# Antibody Fv replacements against a DUF7734 protein

The target was the DUF7734 domain-containing protein from Synechococcus elongatus.

Target sequence: MTLPIHQLEQYSLRHRDWVLRVLAEDQGKAVELLVFRGFSSSLTQPTDFDPDVPVLPASATIQSVQRFRSPYNAEQPLAPPQTWADFAAALEAE

Starting Fv, numbered sequentially along each chain: VH: EVQLQQSGPELVKPGASVKMSCKASGYKFTRGAMNWVKQSHGKSLEWIGRIALRYGKTFYNQKFKGKATLTVDKSSRTAHMELRSLTSADSALYFCVRGGGGSGSGLYYWGQGTTVTVSS VL: DILLTQSPAILSVSPGERVSFSCRASQSYSSHLHWYQQRTNGSPRLVIKYTSTLESGIPSRFSGSGSGTDFTLSINSVESEDIADYYCQQINIEGSTFGGGTKLEIK

The predicted pose of the binder on its target:
Amino acid sequence: MTLPIHQLEQYSLRHRDWVLRVLAEDQGKAVELLVFRGFSSSLTQPTDFDPDVPVLPASATIQSVQRFRSPYNAEQPLAPPQTWADFAAALEAE
Amino acid sequence: EVQLQQSGPELVKPGASVKMSCKASGYKFTRGAMNWVKQSHGKSLEWIGRIALRYGKTFYNQKFKGKATLTVDKSSRTAHMELRSLTSADSALYFCVRGGGGSGSGLYYWGQGTTVTVSS
Amino acid sequence: DILLTQSPAILSVSPGERVSFSCRASQSYSSHLHWYQQRTNGSPRLVIKYTSTLESGIPSRFSGSGSGTDFTLSINSVESEDIADYYCQQINIEGSTFGGGTKLEIK
């Protein structure tokens, strides 16, 4: 089983025009990420100095995913946010 | 102790291609992205693109699409950049650069640069 | 694409003076802003990350600030070792751009 963030990165490779906005929680802290064409970037926290440390650790819980068209504009989503459960089910269908 | 060692200087003729290398040491090679940056005579820095080391997928600055090709060889822990159809405008210092654990991180680890000189 | 405009092109000051480097972005959204120092014949070196966080090993006389589209790197008492070119960089999930740079000279 791959980490959820890696599943989202793989998904973004299949939908190269989409930027995914991911809301997550890691040990009580809100974390916000963008995922695009196999890359991830945190919007809310500095990432670790060590490039081998993942942007979103396995301990984090993804709460929602929202799709945007590139170039990213937070005011112009393609759809409302989906819960992780709903989004993950959609990943299996593709 | 992350170190990026770049290949040596290149003197090439217009119209030729050049392939330079960037060898990483001091950490696992398979995470994050390798970035490439062009520095034109004395000052101007331009981001060329990046390659996701885990997936081998590239994203290019539009200016460099068709000019630059980024690849990675995980077994030798080496990233490569090929520049094709060289002109005098391609004469520059080229850096490979690794950031931290995300594509939005600062660029922490810079190679020493590879000089490309295009002359007839 | 986010355009970064650095001004002025050259700052010339006496040792011990405070200096400020300006970087203005064409838009403020979804980017991180970093600052680099490049001494003659050297590679760029990260100085300030995420607008205001001092990188490890960088003297505390360096600081960064800003929000929206207006960002500043400051040195509160310039020393001769600070002679260098300084660049701002924005980077986001879709790519990166650098400012044109500001050269610091010491009188």

No experimental measurements were used, and all structures and binding effects are computational predictions.

## Design 1: VH G100L

VH G100L was predicted to bind more weakly than the parent. In CDR-H3, VH Gly100 had only grazed the target loop from Thr47 to Pro51, and with leucine the complex could not be modelled reliably. The position may have had little room for a side chain, or needed glycine's backbone freedom.

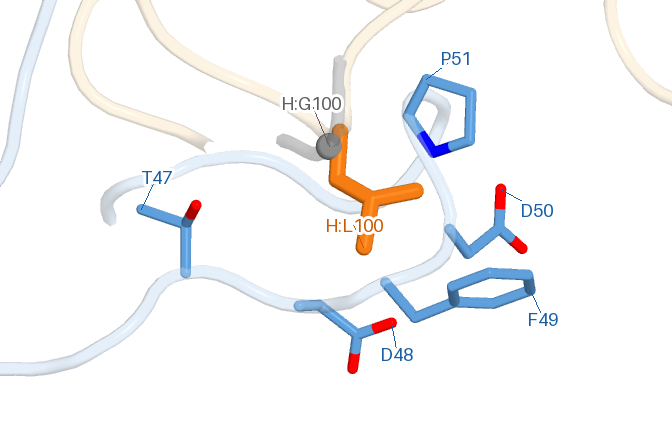
VH G100L laid onto the parent's pose near target Thr47 to Pro51, with the old side chain gray, the new one orange and target residues blue. The close-ups each come from a single predicted structure, whose polar contacts are dashed; only those that persist from model to model count as bonds in the text.

## Design 2: VL H32L

VL H32L left predicted binding essentially unchanged. The CDR-L1 histidine had hydrogen-bonded to the target's Ser42 backbone and packed against Leu43, whereas leucine only brushed them. Elsewhere, VH Arg31 gained a hydrogen bond to target His6 and VH Tyr55 reached target Leu13, perhaps offsetting the loss. The parent was kept.

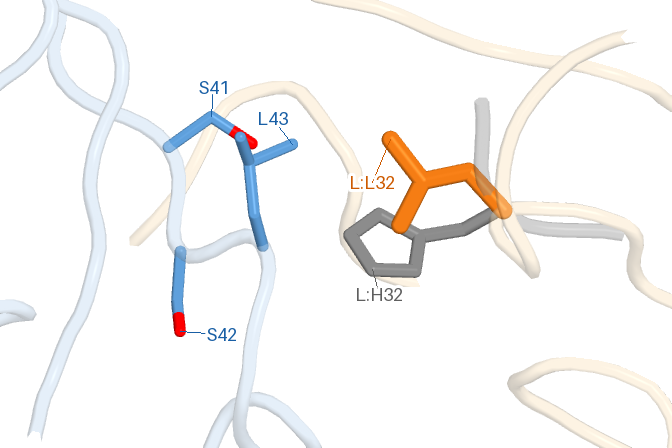
VL H32L beside target Ser41, Ser42 and Leu43.

## Design 3: VH R54H and VH G102R

The calculation disfavored VH R54H with VH G102R. In the parent, VH Arg54 of CDR-H2 rested against helical target His6, while VH Gly102 of CDR-H3 lay lightly against target Ser40, Thr47 and Val55. No dependable pose emerged. Arginine might have crowded CDR-H3, but the two effects could not be separated.

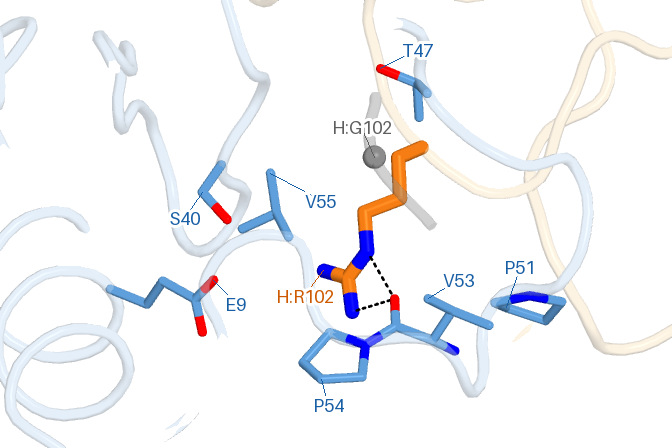
VH G102R with target residues including Ser40, Thr47 and Val55.

## Design 4: VH G101E and VL S30L

Together, VH G101E and VL S30L were predicted to destabilize the complex. VH Gly101 had formed a backbone-to-backbone hydrogen bond with target Asp48, and VL Ser30 of CDR-L1 had just reached target Leu43. The new binding geometry was uncertain. Glutamate near target Asp48, Asp50 and Asp52 could have been repelled, although neither replacement was tested alone.

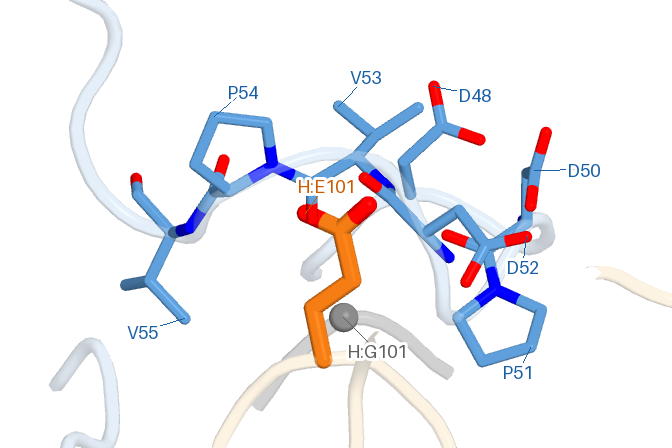
VH G101E laid onto the parent's pose near target Asp48 and Asp50 to Val55.

## Design 5: VL Y50K

Weaker binding was predicted for VL Y50K. The CDR-L2 tyrosine had packed against target Pro46 and hydrogen-bonded to the Thr47 backbone; the lysine design had no trustworthy pose. Aromatic rings stack well on proline, and a flexible, charged chain was probably a poor substitute.

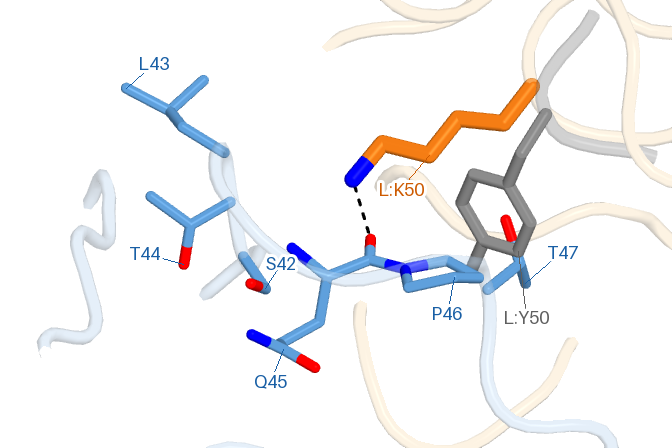
VL Y50K beside target Ser42 to Thr47.

## Design 6: VL I93L

VL I93L was disfavored by the calculation. VL Ile93 of CDR-L3 had nestled against the target strand residues Leu34, Phe36, Phe39, Ser40 and Ser41. Leucine is just as large and similarly hydrophobic, yet its complex could not be placed with confidence. The patch seemed to require isoleucine's shape as well as its nonpolar character.

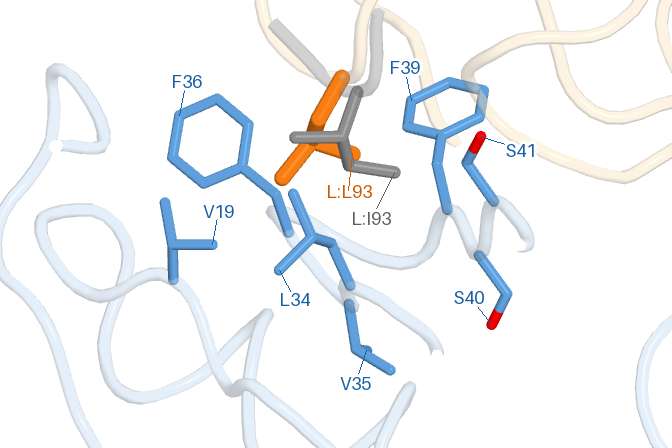
VL I93L laid onto the parent's pose among target residues including Leu34, Phe36 and Phe39.

## Design 7: VH G100K and VH Y109I

The pair VH G100K and VH Y109I was predicted to bind more weakly. Both lay in CDR-H3, where the glycine had skimmed target Thr47 to Pro51 and the tyrosine had packed on target Phe49 and Pro51. No reliable pose was obtained. Added bulk, loss of the aromatic ring, or both could have been responsible.

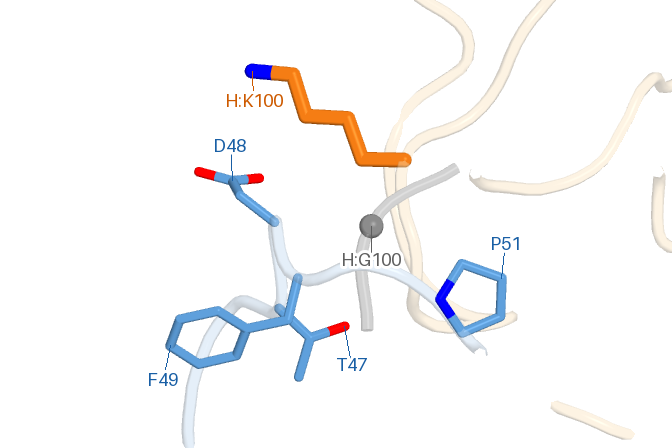
VH G100K near target Thr47, Asp48, Phe49 and Pro51.

## Design 8: VH A52N and VL T53S

VH A52N with VL T53S was predicted to bind much more tightly. In CDR-H2, VH Asn52 kept the alanine's packing on target Phe39 and added a hydrogen bond to the Gly38 backbone. Nearby VH Tyr55 gained packing on target Leu13 and Gly38, while VH Lys28 stopped packing on target Asp52.

VL position 53, in CDR-L2, had no persistent target contact with either residue. The asparagine, a short amide suited to pairing with exposed backbone, was therefore the likelier cause, though it was not isolated. This design became the parent, carrying both replacements forward.

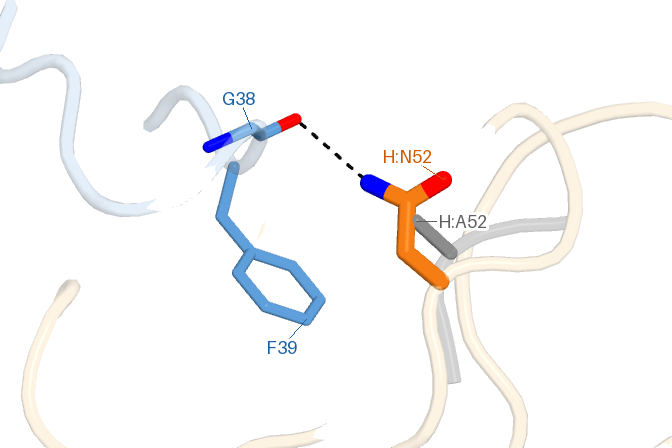
VH A52N beside target Gly38 and Phe39.

## Design 9: VH R50W and VL E94Y

The calculation strongly disfavored VH R50W with VL E94Y. VH Trp50 in CDR-H2 packed on target Phe39, as arginine had. VL Tyr94 in CDR-L3 kept glutamate's contacts with target Phe36, Ser70, Pro71 and the Tyr72 backbone, but lost its packing on Tyr72.

VL Ile93 also lost target Phe39, and VH Gly101 and VL Tyr50 lost hydrogen bonds to target Thr47. The larger rings may have unsettled the fit, outweighing gains such as a salt bridge from VH Arg31 to target Glu9.

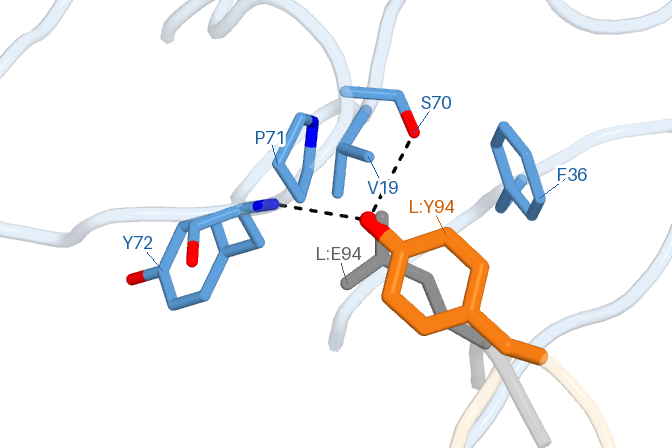
VL E94Y with target Val19, Phe36, Ser70, Pro71 and Tyr72.

## Design 10: VH G100L

On the new parent, VH G100L was predicted to destabilize the complex substantially. The glycine had made only glancing contact with target Asp48, Phe49 and Pro51, and leucine again left the pose unresolved. Sparse contacts apparently did not mean there was space to fill.

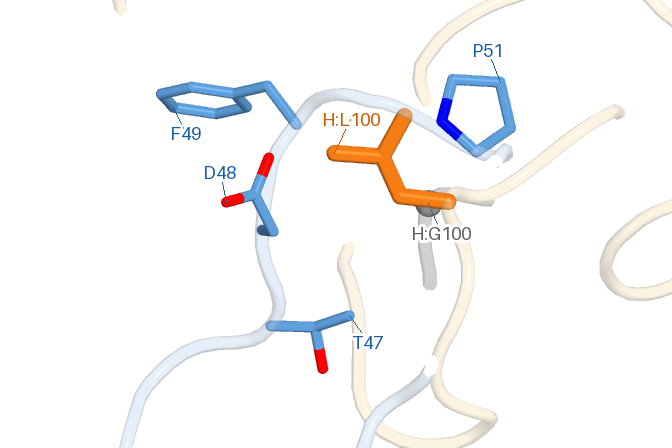
VH G100L near target Thr47, Asp48, Phe49 and Pro51.

## Design 11: VL I93T

Much weaker binding was predicted for VL I93T. Threonine still touched target Leu34, Ser40 and Ser41 but lost Phe36 and Phe39, and new contacts, including VH Ser103 on Phe39, did not compensate. Threonine keeps isoleucine's branching but is smaller and polar. With the leucine result, this suggested that both shape and hydrophobic reach mattered.

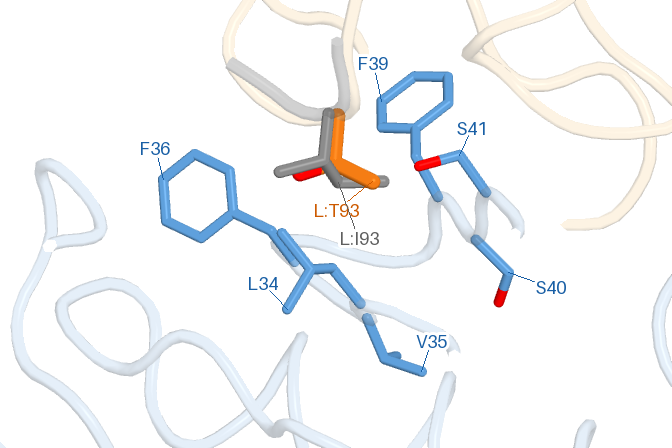
VL I93T among target Leu34 to Phe36 and Phe39 to Ser41.

## Design 12: VH R31S

VH R31S was predicted to stabilize the complex. The CDR-H1 arginine had packed on target Asp52 and hydrogen-bonded to its backbone. Serine bonded to the backbone of both Pro51 and Asp52, and to the Asp52 side chain, while VH Arg54 lost a hydrogen bond to target His6. A compact hydroxyl seemed to suit this loop better than a long cationic chain. This design became the parent.

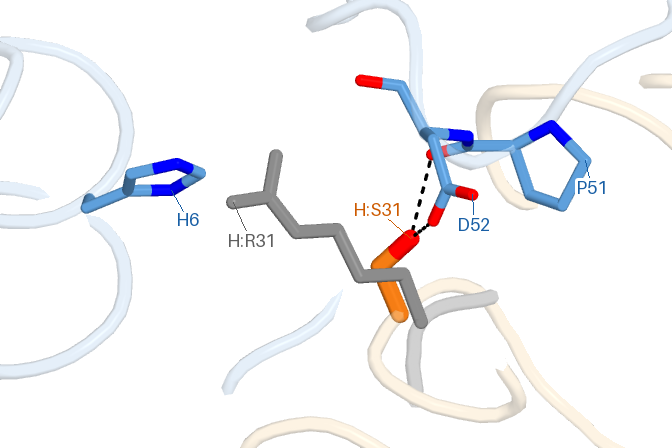
VH R31S with target His6, Pro51 and Asp52.

## Design 13: VH R54T and VL E94D

Combining VH R54T and VL E94D was strongly disfavored by the calculation. VH Thr54 lost arginine's packing on target His6, and VL Asp94 kept none of glutamate's contacts with target Phe36 and Ser70 to Tyr72. The pose shifted, separating VH Phe59 from target Arg37 and breaking the bond from VH Arg98 to the target's Phe49 backbone. Either shortened side chain may have lacked the necessary reach.

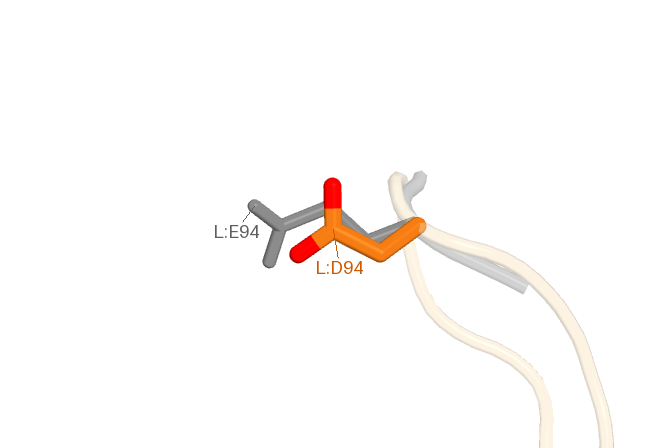
VL E94D with the old binder laid onto the new pose and no target residue close enough to draw.

## Design 14: VH G100L and VH G104P

VH G100L with VH G104P was predicted to bind more weakly. VH Leu100 packed on target Phe49, which glycine had only grazed. VH Pro104 packed on target Phe39 but lost glycine's backbone hydrogen bond to Ser41. VH Arg98, Gly101 and Ser103 also lost hydrogen bonds to target Phe49, Thr47 and Ser40, respectively. Proline lacks an amide hydrogen and stiffens the backbone, and together the replacements appeared to trade CDR-H3's polar network for less useful packing.

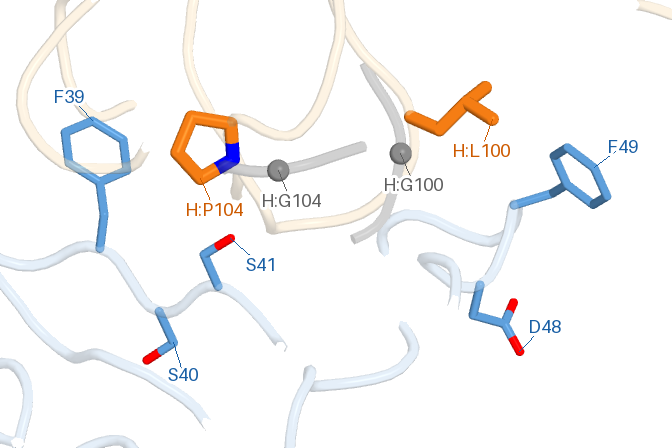
VH G100L and VH G104P with target Phe39 to Ser41, Asp48 and Phe49.

## Design 15: VH G102S

The calculation disfavored VH G102S. Where glycine had lightly touched target Ser40, Thr47 and Val55, serine hydrogen-bonded to the Ser42 backbone. Despite this and other gains, VH Ser31, Arg98 and Gly101 lost hydrogen bonds to target Asp52, Phe49 and Thr47, respectively. Even a small side chain seemed to disturb the loop's seating.

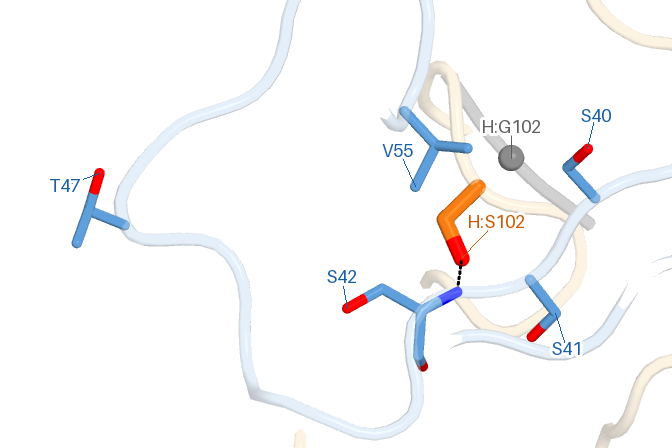
VH G102S with target Ser40 to Ser42, Thr47 and Val55.

## Design 16: VH G102S and VL S31K

VH G102S with VL S31K was predicted to destabilize the complex. VH Ser102 hydrogen-bonded to target Ser41 and the Ser42 backbone and packed on Thr47, while VL position 31 in CDR-L1 made no lasting target contact before or after. The hydrogen bonds lost in design 15 disappeared again, pointing toward the serine as the cause.

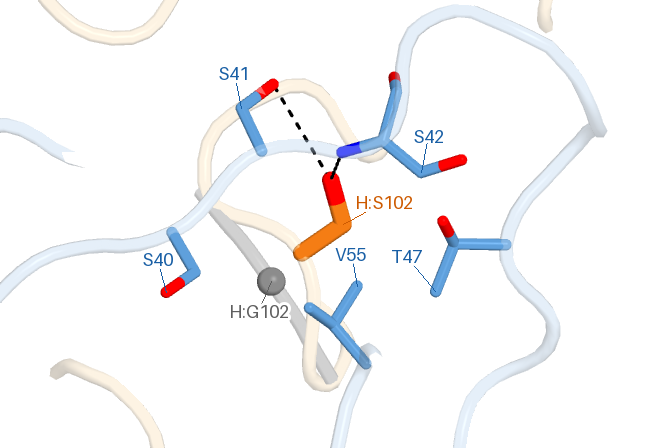
VH G102S near target Ser40 to Ser42, Thr47 and Val55.

## Design 17: VH S103N

Binding was predicted to weaken with VH S103N. The CDR-H3 asparagine retained serine's backbone pairing with target Ser40, added a side-chain bond to that backbone and packed on Phe39. VL Tyr50 lost a hydrogen bond to target Thr47, but the contacts did not clearly explain the outcome.

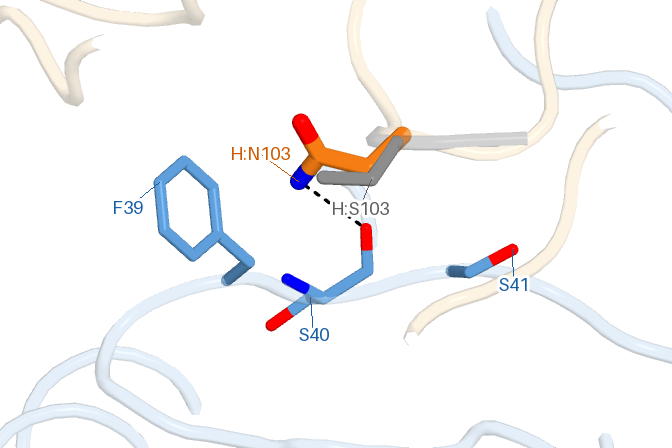
VH S103N beside target Phe39, Ser40 and Ser41.

## The final design and what the predictions favored

Design 12, carrying VH R31S, VH A52N and VL T53S, was the best overall. It had a confidently modelled interface and was predicted to bind much more tightly than the starting Fv.

Final sequence: VH: EVQLQQSGPELVKPGASVKMSCKASGYKFTSGAMNWVKQSHGKSLEWIGRINLRYGKTFYNQKFKGKATLTVDKSSRTAHMELRSLTSADSALYFCVRGGGGSGSGLYYWGQGTTVTVSS VL: DILLTQSPAILSVSPGERVSFSCRASQSYSSHLHWYQQRTNGSPRLVIKYTSSLESGIPSRFSGSGSGTDFTLSINSVESEDIADYYCQQINIEGSTFGGGTKLEIK

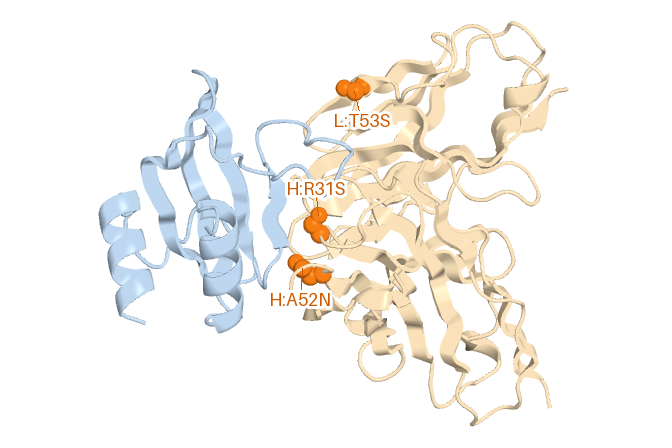
The whole final complex, with the target pale blue, the binder pale orange and side chains that differ from the start as orange spheres.

On the target's hydrophobic patch of Leu34, Phe36 and Phe39, the predictions favored isoleucine at VL 93, accompanied by VH Arg50 and Phe59. Aromatic side chains covered other surfaces: VL Tyr50 on target Pro46, VH Tyr108 on Phe49, and VH Tyr55 on the helix from Glu9 to Leu13. Long side chains were retained at VH Arg54 and VL Glu94, reaching target His6 and Ser70 to Tyr72, although their replacements were only tested in pairs.

For exposed target backbone, the predictions favored short polar side chains: serine at VH 31 for Pro51 and Asp52, and probably asparagine at VH 52 for Gly38. They also favored keeping the glycines and serine of VH 100 to 104, whose backbone hydrogen-bonded to target Ser40, Ser41, Thr47 and Asp48. The changes to avoid were larger side chains in that loop, a differently shaped or polar residue at VL 93, and loss of the ring at VL 50.